# Side-chain edits in an antibody Fv modelled against an XRE-family helix-turn-helix domain

The target was the XRE-family helix-turn-helix domain of a DNA-binding transcriptional regulator from Bacteroidota.

Target sequence: MNRIRVVLAELNVKNKWLADKLGKNQATVSQWCNNARQPSVETLFDIAEVLEVDVRMLLVSSKENG

Starting Fv, numbered sequentially along each of its VH and VL chains: VH: QVQLVQSGAEVKKPGSSVKVSCKASGGTLSFHLVSWVRQAPGQGLEWMGWIFAFLDYANYAQKFQGRVIITADESSNTAYMELNSLKSEDTAVYYCAKGLDSDSYYFLNPLIQDFAIWGQGTMVTVSS VL: DIVLTQTPLSLPVSLGDQASISCRSSQSPLSSNGKLYQHWYLQKPGQSPKLLIYKNSNRASGVPDRFSGSGSGTDFTLKISRVEAEDLGVYFCSQSRGWRSVTFGAGTKLELK

Modelled complex:
């Protein structure tokens, strides 16, 4: 459902780094990356802020301006 | 360039509600936070909240929680702000605003609230 | 929750003067991504606010280089090197640390002596 793993790979960012920035443990980030659990909308916004990406890039579908 | 055009001025009685519209042109509002900011006569700016239409997710300033409803209609490219239980201190110009578009996931995202684009404002007068 | 305190509230000037406006925040608008989410706006009478400076020190498109923003921690400054007539109006600082909230300072009225 989410694209967090894909975005982290494109940015060459480790799960641990993201976990530390968000004050989460690495297991939580791993569960997001495997789509075993989904972050809340609020957490998606926090992830987007930390990574400096469009929050739409963290989601399965997006309507982007060309 | 994106432009935001708001509905016309309104005069309301205390206890009633008002719904102000904000139509975007030159781009879609679905990919942005559309924020609402008000300004009472002779006063400063006060943020009320925003809508992210892509997720149908609204976020409100604590002061307005429970009285404000911010919505969007993607098909008409229009955002709305409804303020309920109006009081005389709600007399203000109501603006919609958005930040700059992001064109890179490295630098900007739509969650940055550096309001580069503003609607023209809608005067709402609450008088008995 | 972040409170922004602007000083002065009124700043009388002559055309050609340098002007300096201070904004102090109750806590830093520094994101964990290292960016300062602090901004400046000018509002002229009867107009919508206009973005001047975003993220502390970046001038918005079309803003003359006589405007500069600076600061760190909780103390931020807008400077105008040579005030022109079109610069008169009310200046607001704001912060938008993250997506959760926006707050504004009370405004500083830049006006002729």
């Amino acid at each position: 459902m989410n694209r967090i793993r894909v975005v982290l790979a494109e940015l060459n960012v480790k799960n641990k780094w993201l976990a530390d920035k968000l004050g989460k443990n690495q297991a939580t980030v791993s569960q997001w990356c495997n789509n075993a659990r989904q972050p809340s909308v609020e957490t998606l916004f926090d992830i987007a802020e930390v990574l400096e990406v469009d929050v739409r890039m963290l989601l399965v579908s997006s309507k982007e301006n060309g | 360039q994106v432009q935001l055009v708001q509905s016309g001025a309104e005069v309301k009685k205390p206890g009633s509600s008002v719904k102000v519209s904000c139509k975007a042109s030159g781009g879609t509002l679905s990919f942005h936070l559309v924020s609402w900011v008000r300004q009472a006569p002779g006063q400063g700016l006060e943020w009320m909240g925003w809508i992210f239409a892509f997720l149908d997710y609204a976020n409100y300033a604590q002061k307005f929680q429970g009285r404000v409803i911010i919505t969007a209609d993607e098909s008409s490219n229009t955002a709305y702000m409804e303020l309920n239980s109006l009081k005389s201190e709600d007399t203000a110009v109501y603006y919609c605003a958005k930040g700059l578009d992001s064109d890179s996931y490295y630098f900007l995202n739509p969650l940055i609230q550096d309001f580069a684009i503003w609607g023209q404002g809608t005067m709402v007068t609450v008088s008995s | 929750d972040i409170v922004l305190t602007q000083t002065p509230l009124s700043l009388p000037v002559s055309l050609g003067d340098q002007a300096s406006i201070s904004c102090r925040s109750s806590q830093s608008p520094l994101s964990s991504n290292g960016k300062l989410y602090q901004h400046w706006y000018l509002q002229k009478p009867g107009q919508s606010p206009k973005l001047l400076i975003y993220k502390n020190s970046n001038r918005a498109s079309g803003v003359p280089d006589r405007f500069s923003g600076s600061g760190s921690g909780t103390d931020f400054t807008l400077k105008i090197s040579r005030v022109e007539a079109e610069d008169l109006g009310v200046y607001f600082c704001s912060q938008s640390r993250g997506w959760r909230s926006v707050t504004f300072g009370a405004g500083t009225k830049l006006e002729l002596k």

All structures and outcomes described here were computed rather than measured, and remain plausible but untested predictions.

## 1. VH Trp50Glu

The CDR-H2 edit VH Trp50Glu was predicted to weaken binding to the target greatly. In the starting design, the tryptophan lay against Phe45 on a target helix, whereas the variant could not be placed on the target with confidence. A short, charged side chain was probably a poor substitute for a broad ring beside this hydrophobic residue. The starting design was retained.

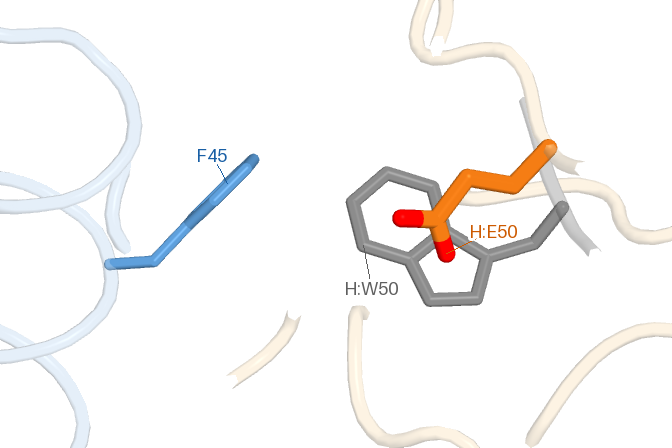
VH Trp50Glu beside target Phe45, with the old side chain in gray, the new one in orange and the target residue in blue. These views use one predicted model apiece and draw its polar contacts as dashes; some don't hold up in repeat predictions, and the text doesn't count them.

## 2. VH Trp50Tyr and VL Trp99Met

As a result of VH Trp50Tyr and VL Trp99Met, predicted affinity fell sharply. Both tryptophans had touched target Phe45, and VL Trp99 in CDR-L3 had also rested against target Glu42 and hydrogen-bonded to target Asp46. No reliable binding geometry emerged for the variant. The smaller side chains may have covered this helix too poorly, although their effects could not be separated. Neither edit was kept.

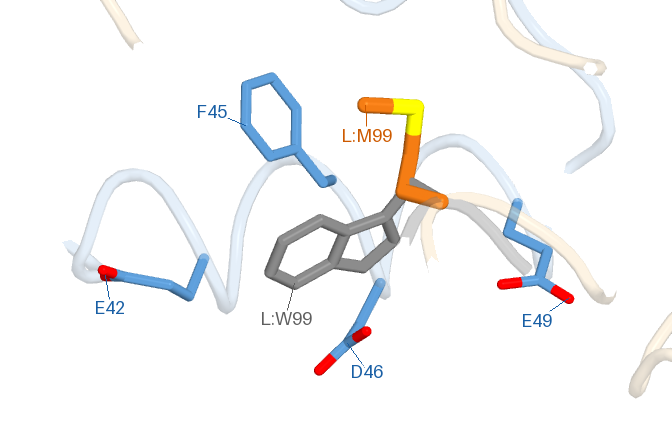
VL Trp99Met with target Glu42, Phe45, Asp46 and Glu49, the variant superposed on the earlier design's pose.

## 3. VH Thr28Ser and VL Gln38Phe

With VH Thr28Ser and VL Gln38Phe, modelled binding weakened. Neither position, in CDR-H1 and CDR-L1 respectively, made a stable target contact before or after the change, but VL Tyr37 lost its packing against target Glu49. The bulky phenylalanine may have disturbed its neighbour, though the serine could also have contributed. Both edits were discarded.

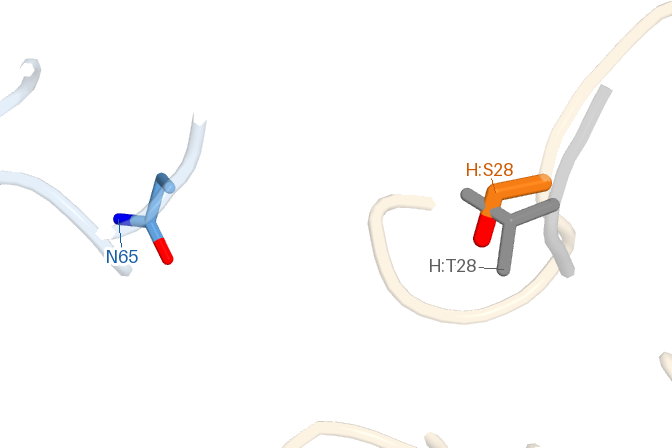
VH Thr28Ser, shown with target Asn65.

## 4. VH Phe107Tyr

For the VH Phe107Tyr variant, binding to the target was predicted to improve. This CDR-H3 residue only grazed Glu52, in a target loop, with or without the added hydroxyl, so the contacts did not explain the gain. A more polar ring may simply have suited a position near an acidic side chain. The edit was carried forward.

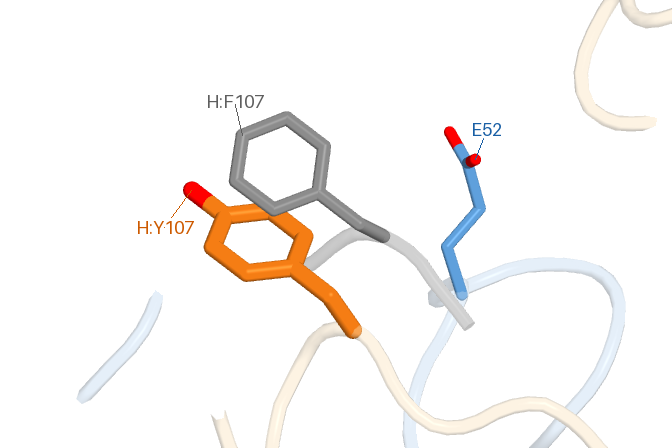
VH Phe107Tyr near target Glu52.

## 5. VH Phe52Ser and VH Tyr57Met

The computed affinity conferred by VH Phe52Ser and VH Tyr57Met fell far below that of the best design so far. In CDR-H2, VH Phe52 had contacted target Phe45 and Val55, while VH Tyr57 had covered target Val41, Glu42 and Phe45 and hydrogen-bonded to that glutamate. The variant had no dependable placement, plausibly because removing both rings stripped away much of the surface matching the target's hydrophobic patch. The pair was not retained.

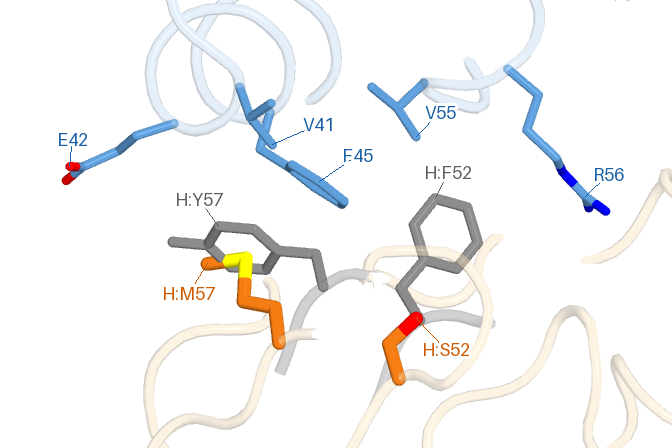
VH Tyr57Met and VH Phe52Ser with target Val41, Glu42, Phe45, Val55 and Arg56.

## 6. VL Ser32Met

Had VL Ser32Met been adopted, the result would have roughly matched the best design so far in predicted binding. This CDR-L1 position exchanged a backbone hydrogen bond with target Lys21 for packing against target Val50. Elsewhere, VH Tyr106 lost its hydrogen bond to target Glu10 and its contact with target Val53. The new hydrophobic contact and these losses may have cancelled out, and the serine stayed.

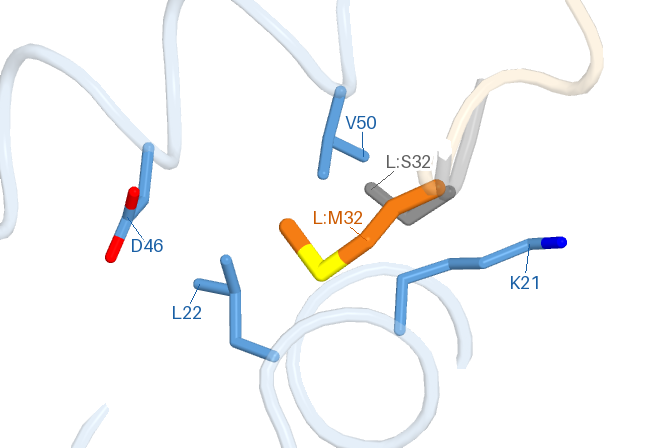
VL Ser32Met among target Lys21, Leu22, Asp46 and Val50.

## 7. VH Tyr57Trp

The CDR-H2 edit VH Tyr57Trp weakened predicted binding to the target. Tryptophan still covered target Val41, Glu42 and Phe45, but the hydrogen bond to the glutamate disappeared. VH Trp50 also lost contact with target Phe45, and VH Tyr106 its hydrogen bond to target Glu10. Tyrosine, which was retained, appeared to offer both a well-placed hydroxyl and a size that its neighbours could accommodate.

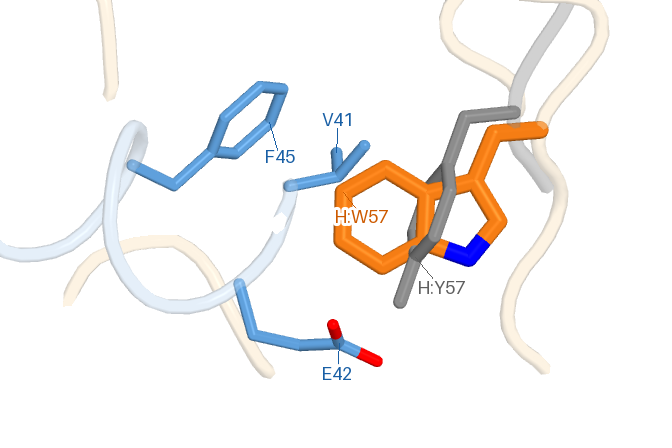
VH Tyr57Trp with target Val41, Glu42 and Phe45.

## 8. VH Leu111Phe

As a result of VH Leu111Phe, computed affinity decreased greatly. The CDR-H3 leucine had touched target Phe45, and phenylalanine additionally reached target Ala48 and Val55. However, VL Lys35 lost its salt bridge with target Glu52, and VH Tyr106 its packing against target Val53. The rigid ring may have made room for itself at the expense of the surrounding fit, so leucine was kept.

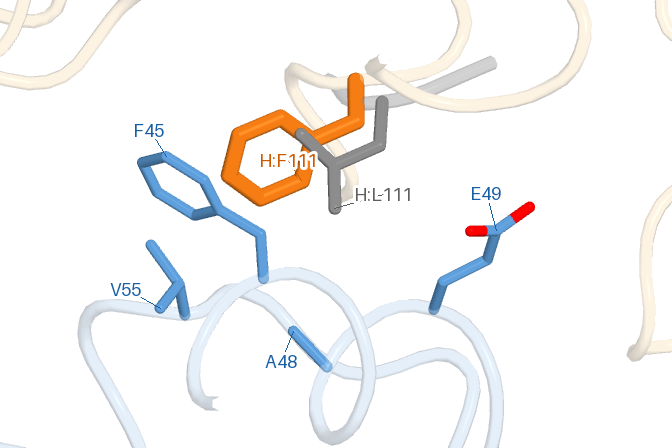
VH Leu111Phe with target Phe45, Ala48, Glu49 and Val55.

## 9. VH Phe31Asp

With VH Phe31Asp, predicted binding improved. The CDR-H1 phenylalanine had leaned against Arg56 on a target helix, and aspartate formed a salt bridge with it instead. VH Phe52 also gained packing against this arginine, while VH Tyr106 lost its contacts with target Glu10 and Val53. Pairing the positive charge, with a nearby ring supplying packing, probably outweighed those losses. The edit joined VH Tyr107 in the best design so far.

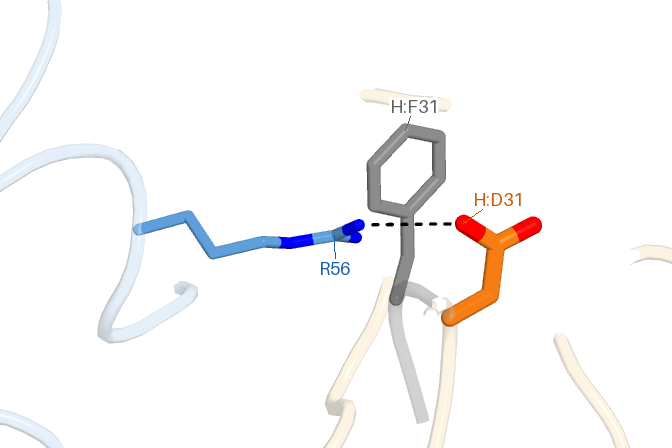
VH Phe31Asp beside target Arg56.

## 10. VH Phe54Met

For the VH Phe54Met variant, binding was expected to deteriorate markedly. Methionine preserved this CDR-H2 position's contact with target Arg56 and also reached target Leu59, while VL Lys35 gained packing against target Glu52. These contacts did not account for the decline. A flat ring may have supported the arginine better than a flexible chain could, and the edit was dropped.

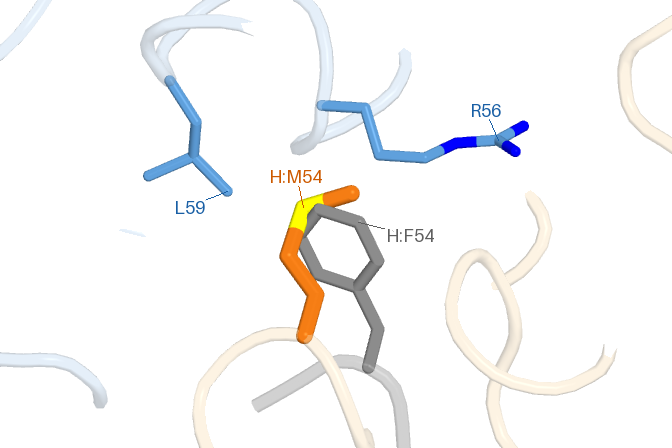
VH Phe54Met with target Arg56 and Leu59.

## 11. VH Phe54Tyr

The predicted affinity conferred by VH Phe54Tyr about equalled that of the best design so far. Tyrosine lay against target Arg56 as phenylalanine had, and its hydroxyl found no new target partner. Set beside the methionine result, this suggested that the aromatic ring was the useful feature, consistent with the tendency of arginine to associate with aromatic faces. Phenylalanine remained in place.

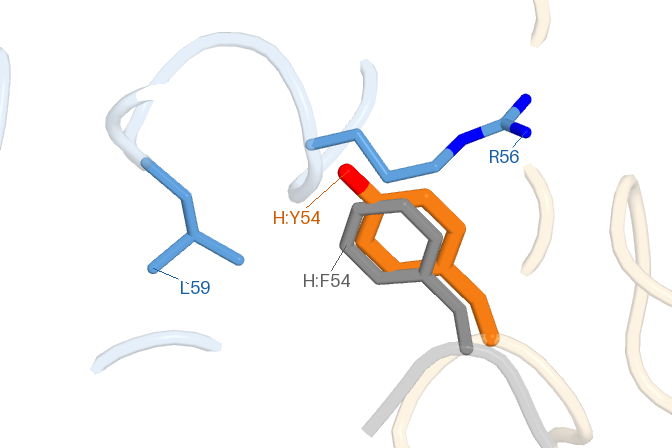
VH Phe54Tyr with target Arg56 and Leu59.

## 12. VL Asn33Lys and VL Arg100Tyr

Had VL Asn33Lys and VL Arg100Tyr gone ahead, the best design so far would have remained the better predicted binder. In CDR-L1, the asparagine's hydrogen bond to the backbone of target Glu49 and its packing against target Glu52 gave way to a glancing contact with target Asp46. In CDR-L3, tyrosine replaced the salt bridge to that aspartate with a hydrogen bond. VL Ser31 lost its hydrogen bond to target Glu49, while VL Lys35 gained a backbone one. Losing the charge pair was a plausible cost, but neither edit was isolated and neither was kept.

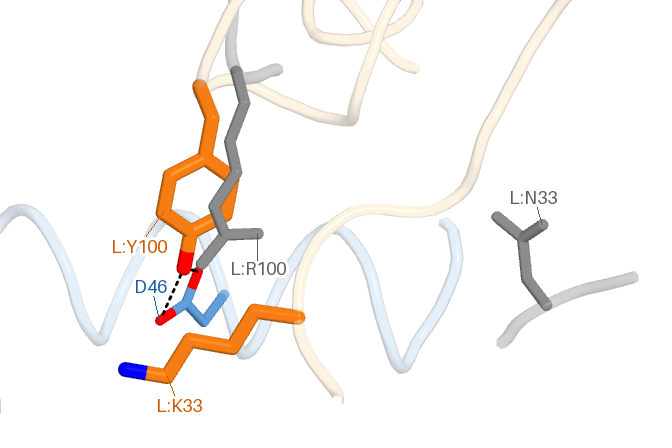
VL Asn33Lys and VL Arg100Tyr with target Asp46, the old binder superposed on the new pose.

## 13. VH Tyr106His and VL Arg97Tyr

The CDR-H3 edit VH Tyr106His and the CDR-L3 edit VL Arg97Tyr together strengthened predicted binding. VH residue 106 went from brushing target Ser62 and Asn65 to brushing target Glu52, and VL residue 97 gave up a marginal contact with target Glu49. VL Lys35 gained packing and a backbone hydrogen bond with target Glu49, as VL Ser31 and VL Asn33 lost their hydrogen bonds to it; the asparagine also left target Glu52. The benefit may therefore have been indirect, arising from how the loops settled. Both edits were carried forward.

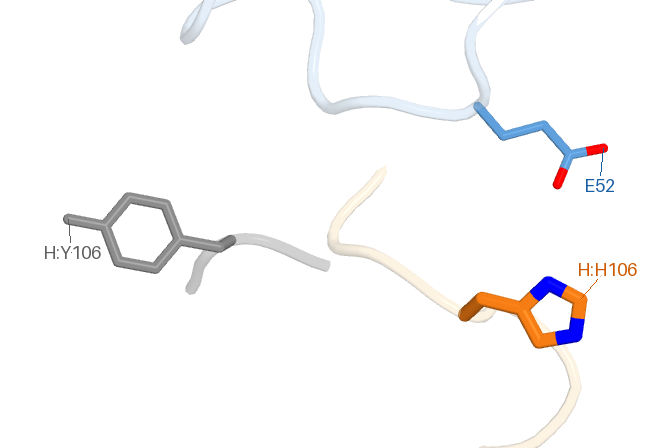
VH Tyr106His near target Glu52, the old binder superposed on the new pose.

## 14. VH His106Tyr

As a result of VH His106Tyr, modelled affinity decreased. The restored tyrosine lacked even the histidine's slight contact with target Glu52. VH Leu55 also parted from target Leu59, and VH Leu111 from target Val55. Because VL Tyr97 was unchanged, this reversal isolated a contribution from histidine, which perhaps helped other residues to pack. Histidine was retained.

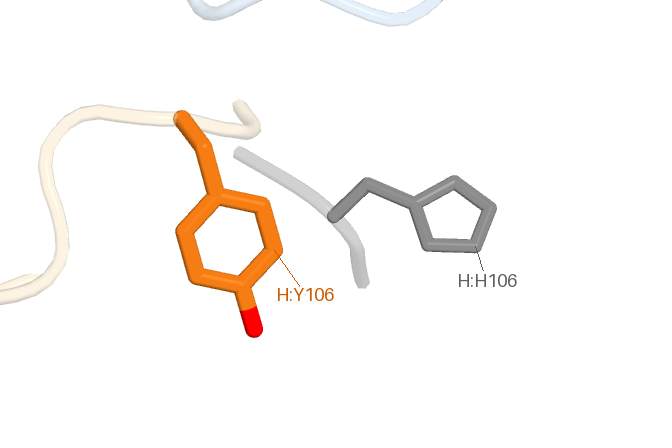
VH His106Tyr, the old binder superposed on the new pose, with no target residue near enough to be drawn.

## 15. VH Leu111Met and VL Lys35Tyr

With VH Leu111Met and VL Lys35Tyr, predicted binding weakened severely. Methionine kept the leucine's contact with target Phe45 but not with target Val55. Tyrosine rested against target Glu49 and Val50, without the lysine's backbone hydrogen bond to the former or its salt bridge with target Glu52. Removing a positive charge from this acidic surface, loosening the hydrophobic fit, or both could have been responsible. Neither edit was adopted.

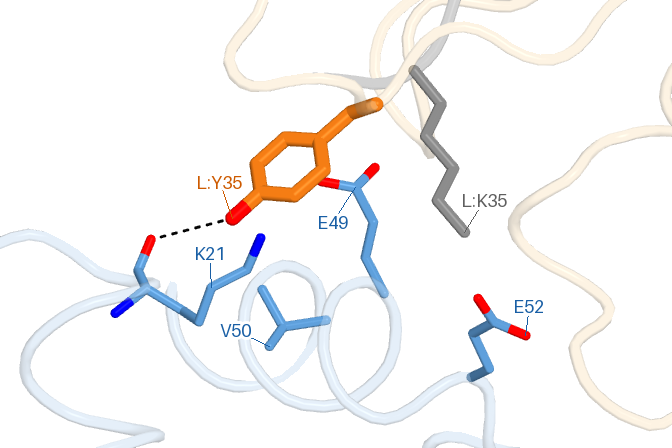
VL Lys35Tyr with target Lys21, Glu49, Val50 and Glu52.

## 16. VH Leu108Arg and VH Asp114Tyr

For the variant with VH Leu108Arg and VH Asp114Tyr, both in CDR-H3, binding was predicted to deteriorate. Leucine had only skimmed target Val53 and Asp54. Arginine packed against the aspartate and formed a salt bridge with it, but also approached the like charge of target Arg56. VH residue 114 had no lasting target contact in either form. The binder shifted, separating VH Leu55 from target Leu59 and VH Tyr107 from target Glu52 and Val53. Repulsion may have offset the new bridge, though the tyrosine's role was unresolved, and the pair was discarded.

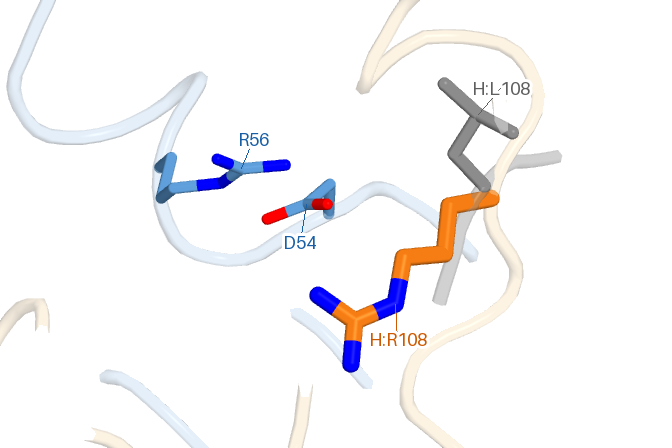
VH Leu108Arg with target Asp54 and Arg56.

## 17. VL Ser96Thr

The computed affinity conferred by VL Ser96Thr trailed that of the best design so far. Neither residue at this CDR-L3 position engaged the target consistently. Nevertheless, VL Lys35 lost its packing and backbone hydrogen bond with target Glu49, while VL Asn33 regained contact with target Glu52. The added methyl group may have nudged CDR-L1, and serine was kept.

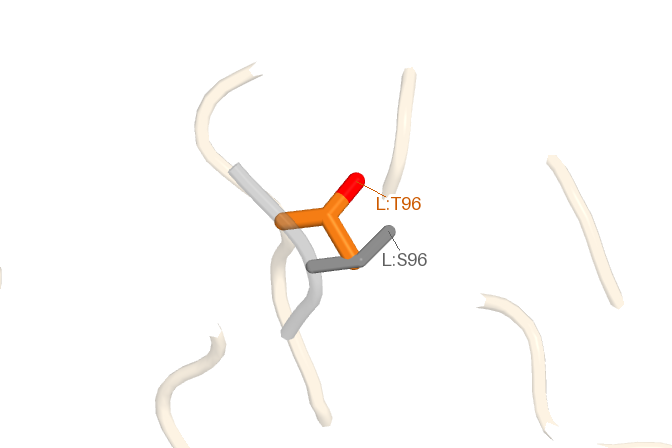
VL Ser96Thr, with no target residue near enough to be drawn.

## 18. VH Ser102Tyr and VH His106Tyr

Had VH Ser102Tyr and VH His106Tyr been adopted, predicted binding would have fallen below that of the best design so far. Within CDR-H3, residue 102 remained without a stable target contact, while residue 106 went from grazing target Glu52 to lying against target Met57. The binder moved, gaining contacts from VH Asp31, VL Asn33 and VL Lys35 to target Arg56, Glu49 and Glu52, respectively. Meanwhile VH Tyr107 left target Glu52 and Val53, and VH Leu111 left target Val55. Since VH His106Tyr had been unfavorable alone, the decline could not be assigned to VH Ser102Tyr. Neither edit was kept.

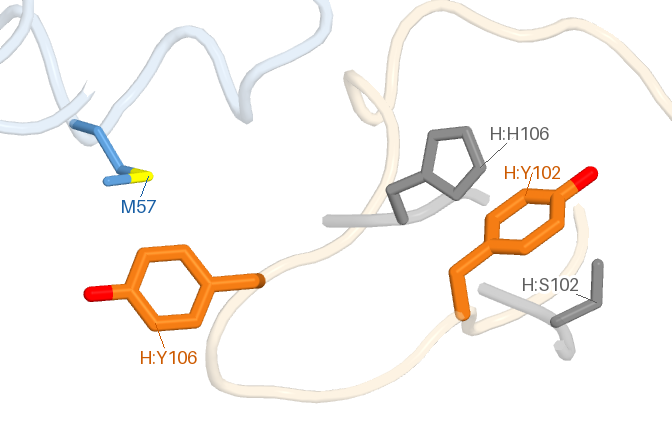
VH His106Tyr and VH Ser102Tyr with target Met57, the old binder superposed on the new pose.

## The final design and the target's preferences

The best design overall was variant 13, which carried VH Phe31Asp, VH Tyr106His, VH Phe107Tyr and VL Arg97Tyr. It was predicted to bind far better than the starting design, and its interface was modelled with confidence.

Final sequence: VH: QVQLVQSGAEVKKPGSSVKVSCKASGGTLSDHLVSWVRQAPGQGLEWMGWIFAFLDYANYAQKFQGRVIITADESSNTAYMELNSLKSEDTAVYYCAKGLDSDSYHYLNPLIQDFAIWGQGTMVTVSS VL: DIVLTQTPLSLPVSLGDQASISCRSSQSPLSSNGKLYQHWYLQKPGQSPKLLIYKNSNRASGVPDRFSGSGSGTDFTLKISRVEAEDLGVYFCSQSYGWRSVTFGAGTKLELK

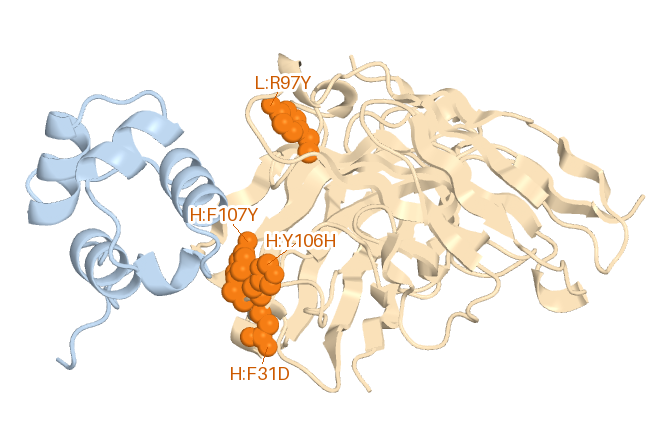
The whole final complex, with the target in pale blue, the binder in pale orange and the side chains that differ from the start as orange spheres.

The predictions favored a closely fitted hydrophobic surface around target Phe45, formed by VH Trp50, Phe52, Leu55, Tyr57 and Leu111 together with VL Trp99. Size appeared to matter, since tyrosine was preferred to tryptophan at VH 57 and leucine to phenylalanine at VH 111. Target Arg56 was best met by aspartate at VH 31 and an aromatic ring at VH 54, with further packing from VH Phe52 and VH Pro110.

On the target's acidic surface, the favored design paired VL Lys35 with target Glu52 and VL Arg100 with target Asp46, although neither binder residue was edited alone. Near the target loop containing Glu52, the predictions preferred histidine at VH 106 and tyrosine at VH 107.

They argued against an acidic residue at VH 50, against removing rings from CDR-H2 and, more tentatively, against a positive charge near target Arg56. Additional contacts did not reliably mean better predicted binding, and even a small change outside the contact surface, as at VL Ser96, could carry a cost.